# Substitutions in a minibinder against a bacterial RidA family protein

The starting design is a helical minibinder of 72 residues, modelled against loops and an adjoining helical stretch of its target, a bacterial RidA family protein.

Starting design: SASAEDVSPEFREMMYKSFLKNARKGYSLSEIRELLAMSFSFGGYGEEFEAAFEALVERARESGEVDDVLSR

Target: MAKTIEHVHWPDAPDMWMPYAPAIKVKGGTTVYLAGVTAAPVYHHHPHRPEEFDAMPSDMEGQARAALENLKRGLDAVGATFADIVTADRFLTDMEQQDALNRVWGEYFGDAKPTTTTVQVVRLATDPRCLVEINAVAVVD

A model of the two together, with the target as the first chain:
């Protein structure tokens, strides 16, 4: 059976575009929990080999694009698109870079408007050079 | 300086649709300007807003889709 996804706005919401919805109601479908992604290779050695992360871009736009490409591969594997993502958490090491993340985010999500939370953290686990990590939940038919 | 061309094509289209929707709802150009300024900031394009908004208004004028809002 086809899923239903309903974006719910407050009754007095302003008539403006936003990159997120305040609430989303889901009925039916299969819920997909996607592991957090960074610009780092998704499959890598543990314990970590730092040279495996040397190819990561050094700036937020580059890393956001790489992270979202990793997310896209995860979505493809489960037969989903960015429009199927209902919530996403965004972890940054520098909040001053949020505008750069938002520009790239818009290229990938477009009119899709998951609920989001964005926070600054001291560092991300995979490698100290990571600037962004994205965790997401999708719903597919 | 920031230009309209620095805004992604996808974002420009979303903002143009938002412009038209609000114009058709009867918002004044001044009101639409305020709403879109917030949206550009949310999208990470705050610095590009002035140039991009001017381009959206020009596009709407050339299309004739909402002439009564723009005739002021």
């Amino acid at each position: 059976m086809a899923k239903t996804i309903e974006h719910v706005h407050w009754p007095d919401a302003p008539d403006m575009w936003m990159p997120y919805a305040p609430a989303i109601k889901v009925k039916g479908g299969t819920t997909v929990y996607l592991a957090g992604v960074t610009a780092a290779p998704v499959y890598h050695h543990h314990p970590h080999r730092p040279e495996e992360f040397d190819a990561m871009p050094s700036d937020m736009e580059g890393q956001a694009r790489a992270a979202l490409e990793n997310l896209k591969r995860g979505l493809d594997a489960v037969g989903a698109t960015f429009a199927d993502i209902v919530t996403a958490d965004r972890f940054l090491t520098d909040m001053e870079q949020q505008d750069a993340l938002n520009r790239v985010w818009g290229e990938y999500f477009g009119d899709a408007k998951p609920t989001t939370t964005t926070v600054q953290v001291v560092r991300l686990a995979t490698d100290p050079r990571c600037l962004v990590e994205i965790n997401a939940v999708a719903v597919v038919d | 300086s920031a230009s309209a061309e620095d805004v992604s094509p996808e974002f420009r289209e979303m903002m143009y649709k938002s412009f038209l929707k609000n114009a058709r709802k009867g918002y004044s150009l001044s009101e639409i300007r305020e709403l879109l300024a917030m949206s550009f900031s949310f999208g990470g394009y705050g610095e590009e807003f002035e140039a991009a908004f001017e381009a959206l208004v020009e596009r709407a004028r050339e299309s004739g889709e909402v002439d009564d809002v723009l005739s002021r």

The binder's first two helices gather around the target's D15, M16 and W17. The end of helix 2 and the residues just beyond it reach the target's N102 and R103. All structures and outcomes here are computed, by assessing predicted interfaces, and none is measured.

## Helix 1 and the target's W17

Is the M14E variant expected to bind the target more tightly than the starting design?

Prediction: No, binding is weaker. The binder's M14, in helix 1, rests against the target's W17, G110 and D111, whereas the variant has no reliable placement. Glutamate probably suits this site poorly because it puts a negative charge beside an aromatic ring and an aspartate. M14 stays.

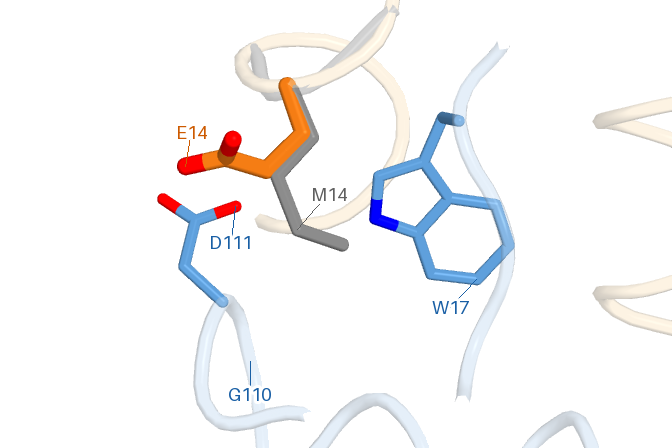
M14E overlaid on the earlier pose, with the old side chain gray, the new one orange and target residues W17, G110 and D111 blue. These views use one predicted model apiece and draw its polar contacts as dashes; the text counts only contacts that most of the models share.

What does S18H do to predicted binding?

Prediction: Binding becomes stronger. The binder's S18, in helix 1, only grazes the target's W17. Histidine lies against that tryptophan and hydrogen-bonds to the target's D111, suggesting that its larger, polar ring spans a gap serine cannot. The binder's S8 also gains contact with the target's E107. S18H is carried forward.

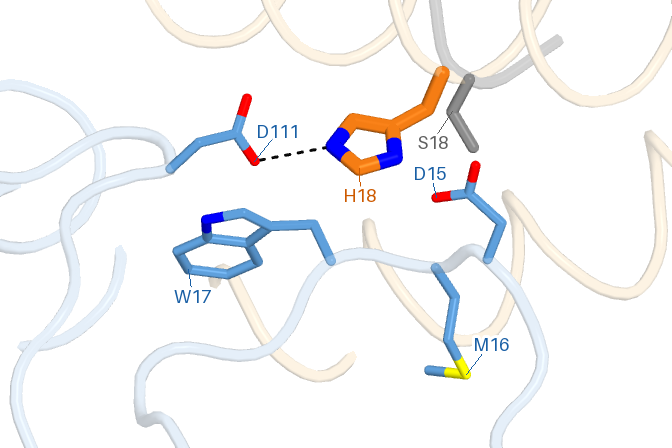
S18H beside target residues D15, M16, W17 and D111.

Is F11P expected to give a poorer binder than the best design so far?

Prediction: Yes, a far poorer one. The binder's F11 leans on the target's W17, and with proline no dependable complex emerges. Proline removes the aromatic ring and may also distort helix 1, and either effect could be responsible. F11 is kept.

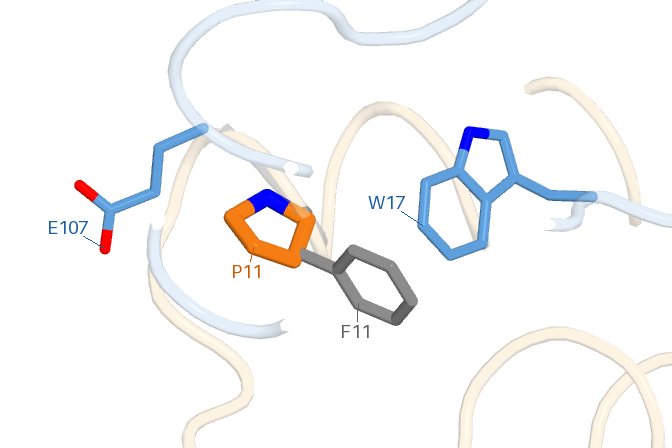
F11P overlaid on the earlier pose, with target residues W17 and E107.

## Where helices 1 and 2 meet the target

Is E10P+F11L+S39A predicted to bind more tightly than the best design so far?

Prediction: No, binding is much weaker. Beforehand, the binder's E10 sits near the target's like-charged E107, while F11 and S39 both touch the target's W17, with S39 hydrogen-bonding to its backbone from helix 2. The variant cannot be placed with confidence and is dropped. A proline in helix 1, a lost ring and a lost hydroxyl are all plausible causes.

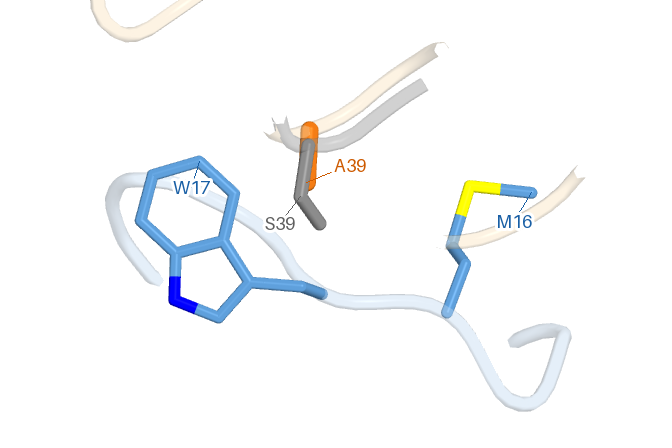
S39A beside target residues M16 and W17.

What consequence does E10K+L35F+F42A have for modelled binding?

Prediction: Binding becomes stronger. The binder's K10 lies against the target's E107 and hydrogen-bonds to its backbone, presumably relieving the repulsion between two glutamates. In helix 2, F35 touches the target's P14, as leucine does just before this change. A42 keeps contact with the target's M18 and a backbone hydrogen bond to N102, but gives up M16 and P19. The target's D15 gains contact with the binder's K21 and N22 while losing a salt bridge to K25. No single substitution can be credited, and all three are carried forward.

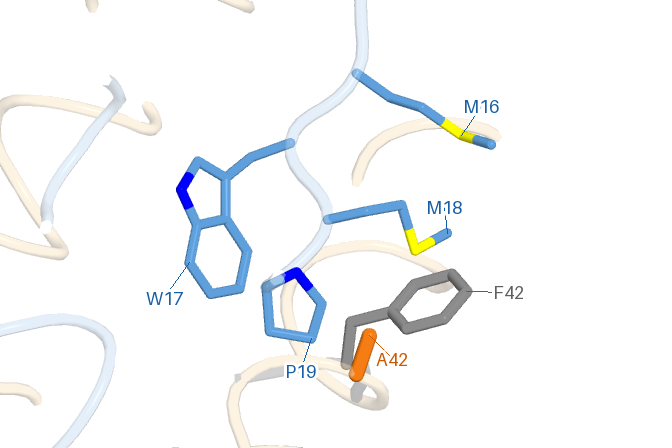
F42A beside target residues M16, W17, M18 and P19.

Is K17L+K21A+M38A modelled as a poorer binder than the best design so far?

Prediction: Yes, a poorer binder. In helix 1, the binder's K17 forms a salt bridge with the target's D111, whereas uncharged leucine finds no lasting partner. A21 still touches the target's D15, but in helix 2 the packing of M38 on the target's M16 dwindles to a faint brush with M16 and M18. Lost charge pairing and looser packing may both contribute. The variant is set aside.

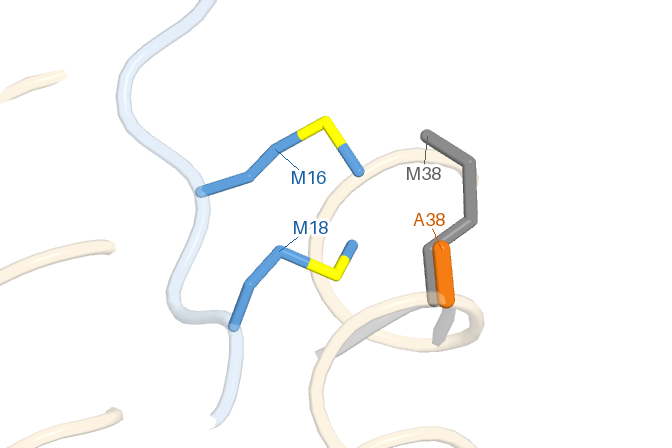
M38A beside target residues M16 and M18.

Is tighter binding expected from K17R+G43A+E50D than from the best design so far?

Prediction: No, binding is much weaker. The binder's R17 preserves the salt bridge to the target's D111. A43, at the end of helix 2, keeps the main-chain hydrogen bond with the target's R103 and adds contact with W17. Position 50, in helix 3, has no steady partner either way. These contacts do not explain the loss, and the substitutions are not kept.

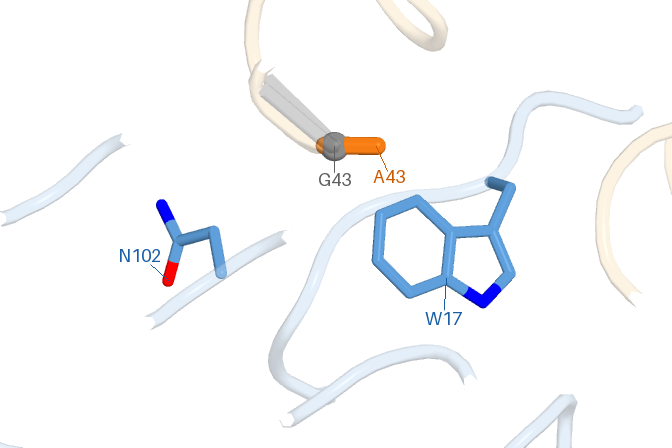
G43A beside target residues W17 and N102.

How does K17L+H18N+S39A affect predicted binding?

Prediction: Binding becomes much weaker. The binder's L17 forfeits the salt bridge to the target's D111. H18 at this stage touches the target's W17 and hydrogen-bonds to D15 and D111, while asparagine bonds only to the D15 backbone. A39 still touches the target's W17 but has no hydroxyl for its backbone.

Elsewhere, the binder's K25 regains its salt bridge with the target's D15, A42 shifts from the target's M18 to P19, and S8 leaves the target's E107. The lost polar contacts probably outweigh any compensation, and the variant is dropped.

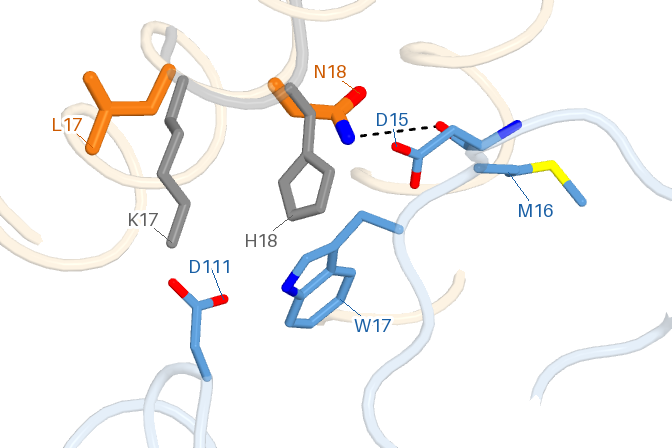
H18N and K17L beside target residues D15, M16, W17 and D111.

## Helix 2, helix 3 and the loop between them

Is S39P predicted to make a poorer binder than the best design so far?

Prediction: Yes, far poorer. The binder's S39 nestles against the target's W17 and hydrogen-bonds to its backbone, but the proline variant finds no convincing position. Proline cannot donate that bond and is likely to kink helix 2. S39 stays.

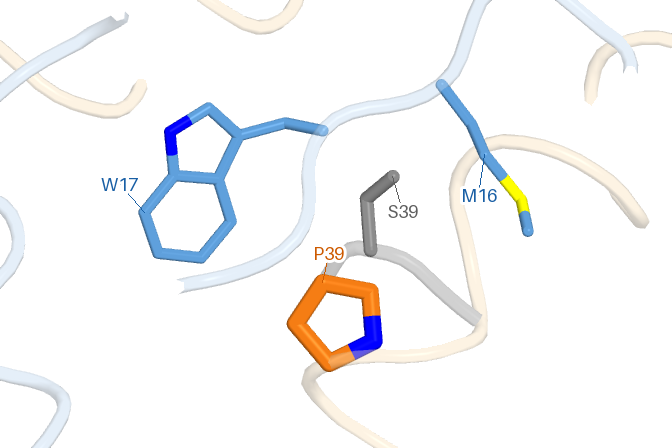
S39P overlaid on the earlier pose, with target residues M16 and W17.

Is the M38V variant expected to bind more tightly than the best design so far?

Prediction: No, binding is essentially unchanged. Valine at binder position 38 rests on the target's M16 as methionine does, so a shorter hydrophobic side chain seems sufficient. M38 is retained.

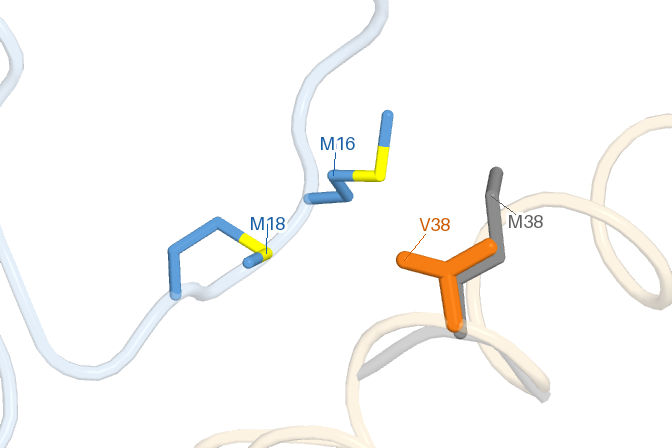
M38V beside target residues M16 and M18.

What effect does S63A have on computed binding?

Prediction: Essentially none. Neither serine nor alanine at this site in the binder's helix 3 makes lasting contact with the target, which probably makes the hydroxyl dispensable. S63 remains.

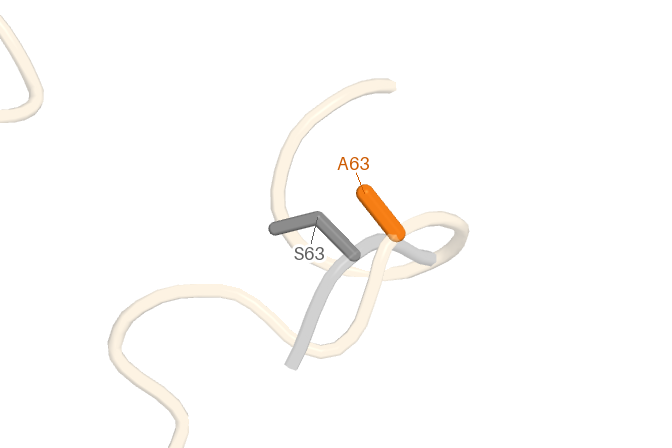
S63A, with no target residue near enough to draw.

Is F11L+K21R+G44N expected to be a poorer binder than the best design so far?

Prediction: Yes, much poorer. The binder's F11 and K21 touch the target's W17 and D15 respectively, and the backbone of G44, in the loop, hydrogen-bonds to the target's R103. The variant has no trustworthy bound arrangement and is discarded. Leucine may be a poor stand-in for the ring, or the loop may need glycine's flexibility, but the effects cannot be separated.

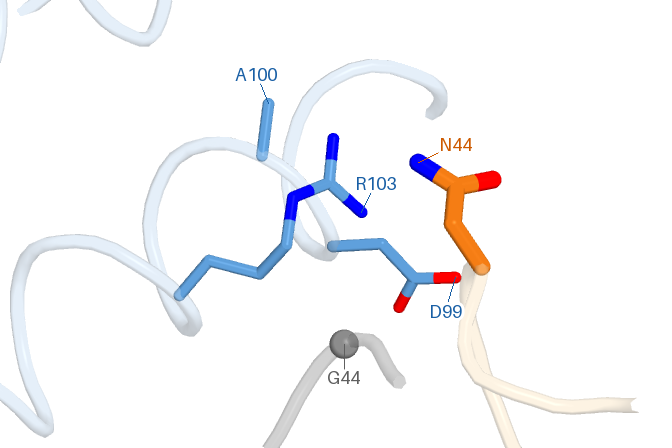
G44N overlaid on the earlier pose, with target residues D99, A100 and R103.

Does A55R tighten predicted binding relative to the best design so far?

Prediction: No, binding is about the same. The binder's A55, in helix 3, does not steadily engage the target, and neither does the longer arginine. The added charge apparently finds no partner there and is not carried forward.

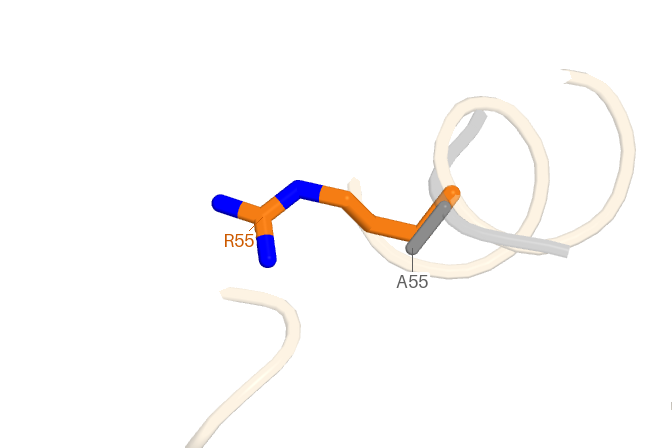
A55R, with no target residue within drawing range.

## Around the target's D15, M16 and W17

What consequence does N22F have for predicted binding?

Prediction: Binding becomes stronger. The binder's N22, in helix 1, touches the target's D15 and hydrogen-bonds to its backbone. Phenylalanine gives up that bond but covers both D15 and M16, and this broader packing probably accounts for the gain. The binder's K21 trades packing on D15 for a hydrogen bond to its backbone, while H18 loses its own bond to D15. N22F is carried forward.

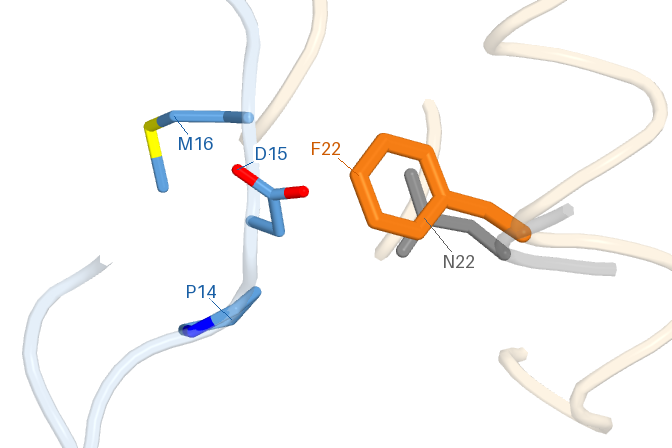
N22F beside target residues P14, D15 and M16.

Is the F22I variant modelled as a poorer binder than the best design so far?

Prediction: Yes, far poorer. Isoleucine at binder position 22 loses the target's M16 and scarcely reaches D15. The binder's H18 switches from the target's D111 to the backbones of D15 and W17, and K21 loses its backbone bond to D15. Farther off, the binder's S8 leaves the target's E107 as K10 meets the target's G110. Hydrophobicity alone seems insufficient without the ring's reach and shape, so F22 stays.

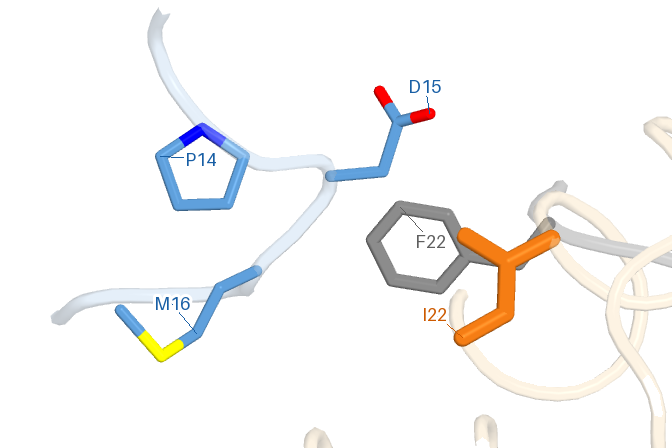
F22I beside target residues P14, D15 and M16.

Made on the best design so far, is M14E expected to tighten binding?

Prediction: No, binding is much weaker. The binder's M14 still lies against the target's W17, G110 and D111, and glutamate again leaves the placement uncertain. The intervening substitutions apparently do not make this site hospitable to a negative charge. M14 is kept.

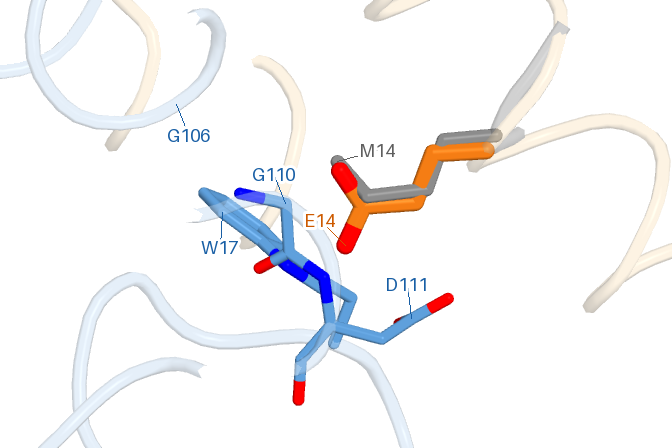
M14E overlaid on the earlier pose, with target residues W17, G106, G110 and D111.

What does H18Q+F22N+F35L do to modelled binding?

Prediction: Binding becomes much weaker. The binder's Q18 touches the target's M16 in place of W17 and D111. N22 exchanges packing on the target's D15 and M16 for a hydrogen bond to the D15 backbone, and L35 keeps the target's M16 but moves from P14 to D15. The target's D15 loses its hydrogen bond and salt bridge with the binder's K21, pairing instead with K25 and Y27. Removing the rings together plausibly loosens the fit around this loop, and the variant is dropped.

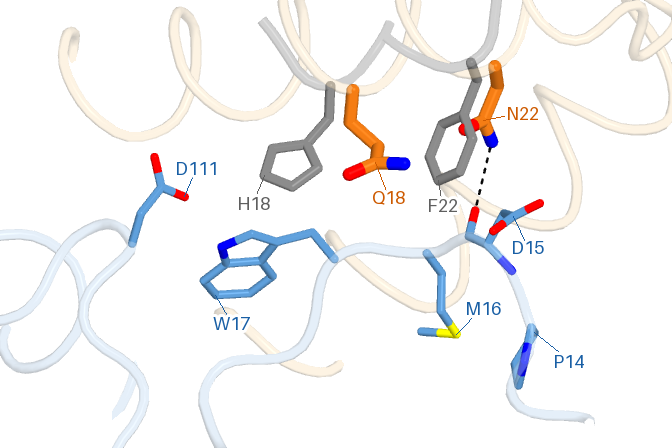
H18Q and F22N beside target residues P14, D15, M16, W17 and D111.

## The whole interface

The best design overall carries E10K+S18H+N22F+L35F+F42A. It is predicted to bind far better than the starting design, with a confidently modelled interface.

Final design: SASAEDVSPKFREMMYKHFLKFARKGYSLSEIREFLAMSFSAGGYGEEFEAAFEALVERARESGEVDDVLSR

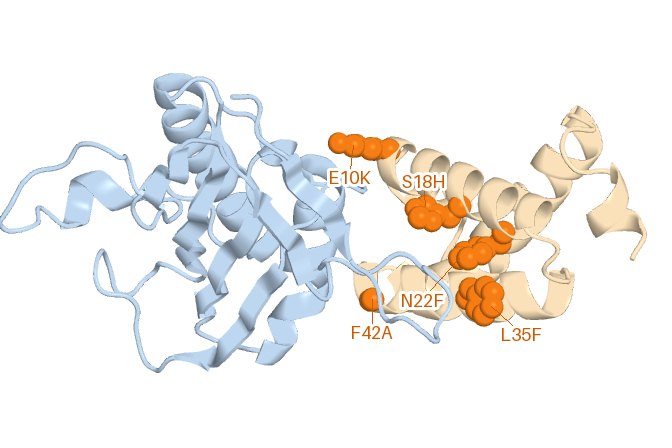
The final complex, with the target pale blue, the binder pale orange and side chains that differ from the start as orange spheres.

The predictions favor a binder that surrounds the target's P14 to M18 loop with aromatic and hydrophobic side chains. The binder's F11, M14, M15 and H18 meet the target's W17, while F22, F35 and either methionine or valine at position 38 cover the target's M16. Single substitutions support histidine at 18 and phenylalanine at 22, whereas K10, F35 and A42 are supported only as a group.

The favored design also meets the target's acidic D15, E107 and D111 with its own K21, K10 and K17 respectively. It keeps the S39 hydroxyl for the target's W17 backbone, and small residues at 42 to 44, whose main chain bonds to the target's N102 and R103.

The predictions disfavor glutamate at binder position 14, proline at 11 or 39, and isoleucine at 22. The substitutions at 55 and 63, which make no steady contact with the target, offer no predicted gain.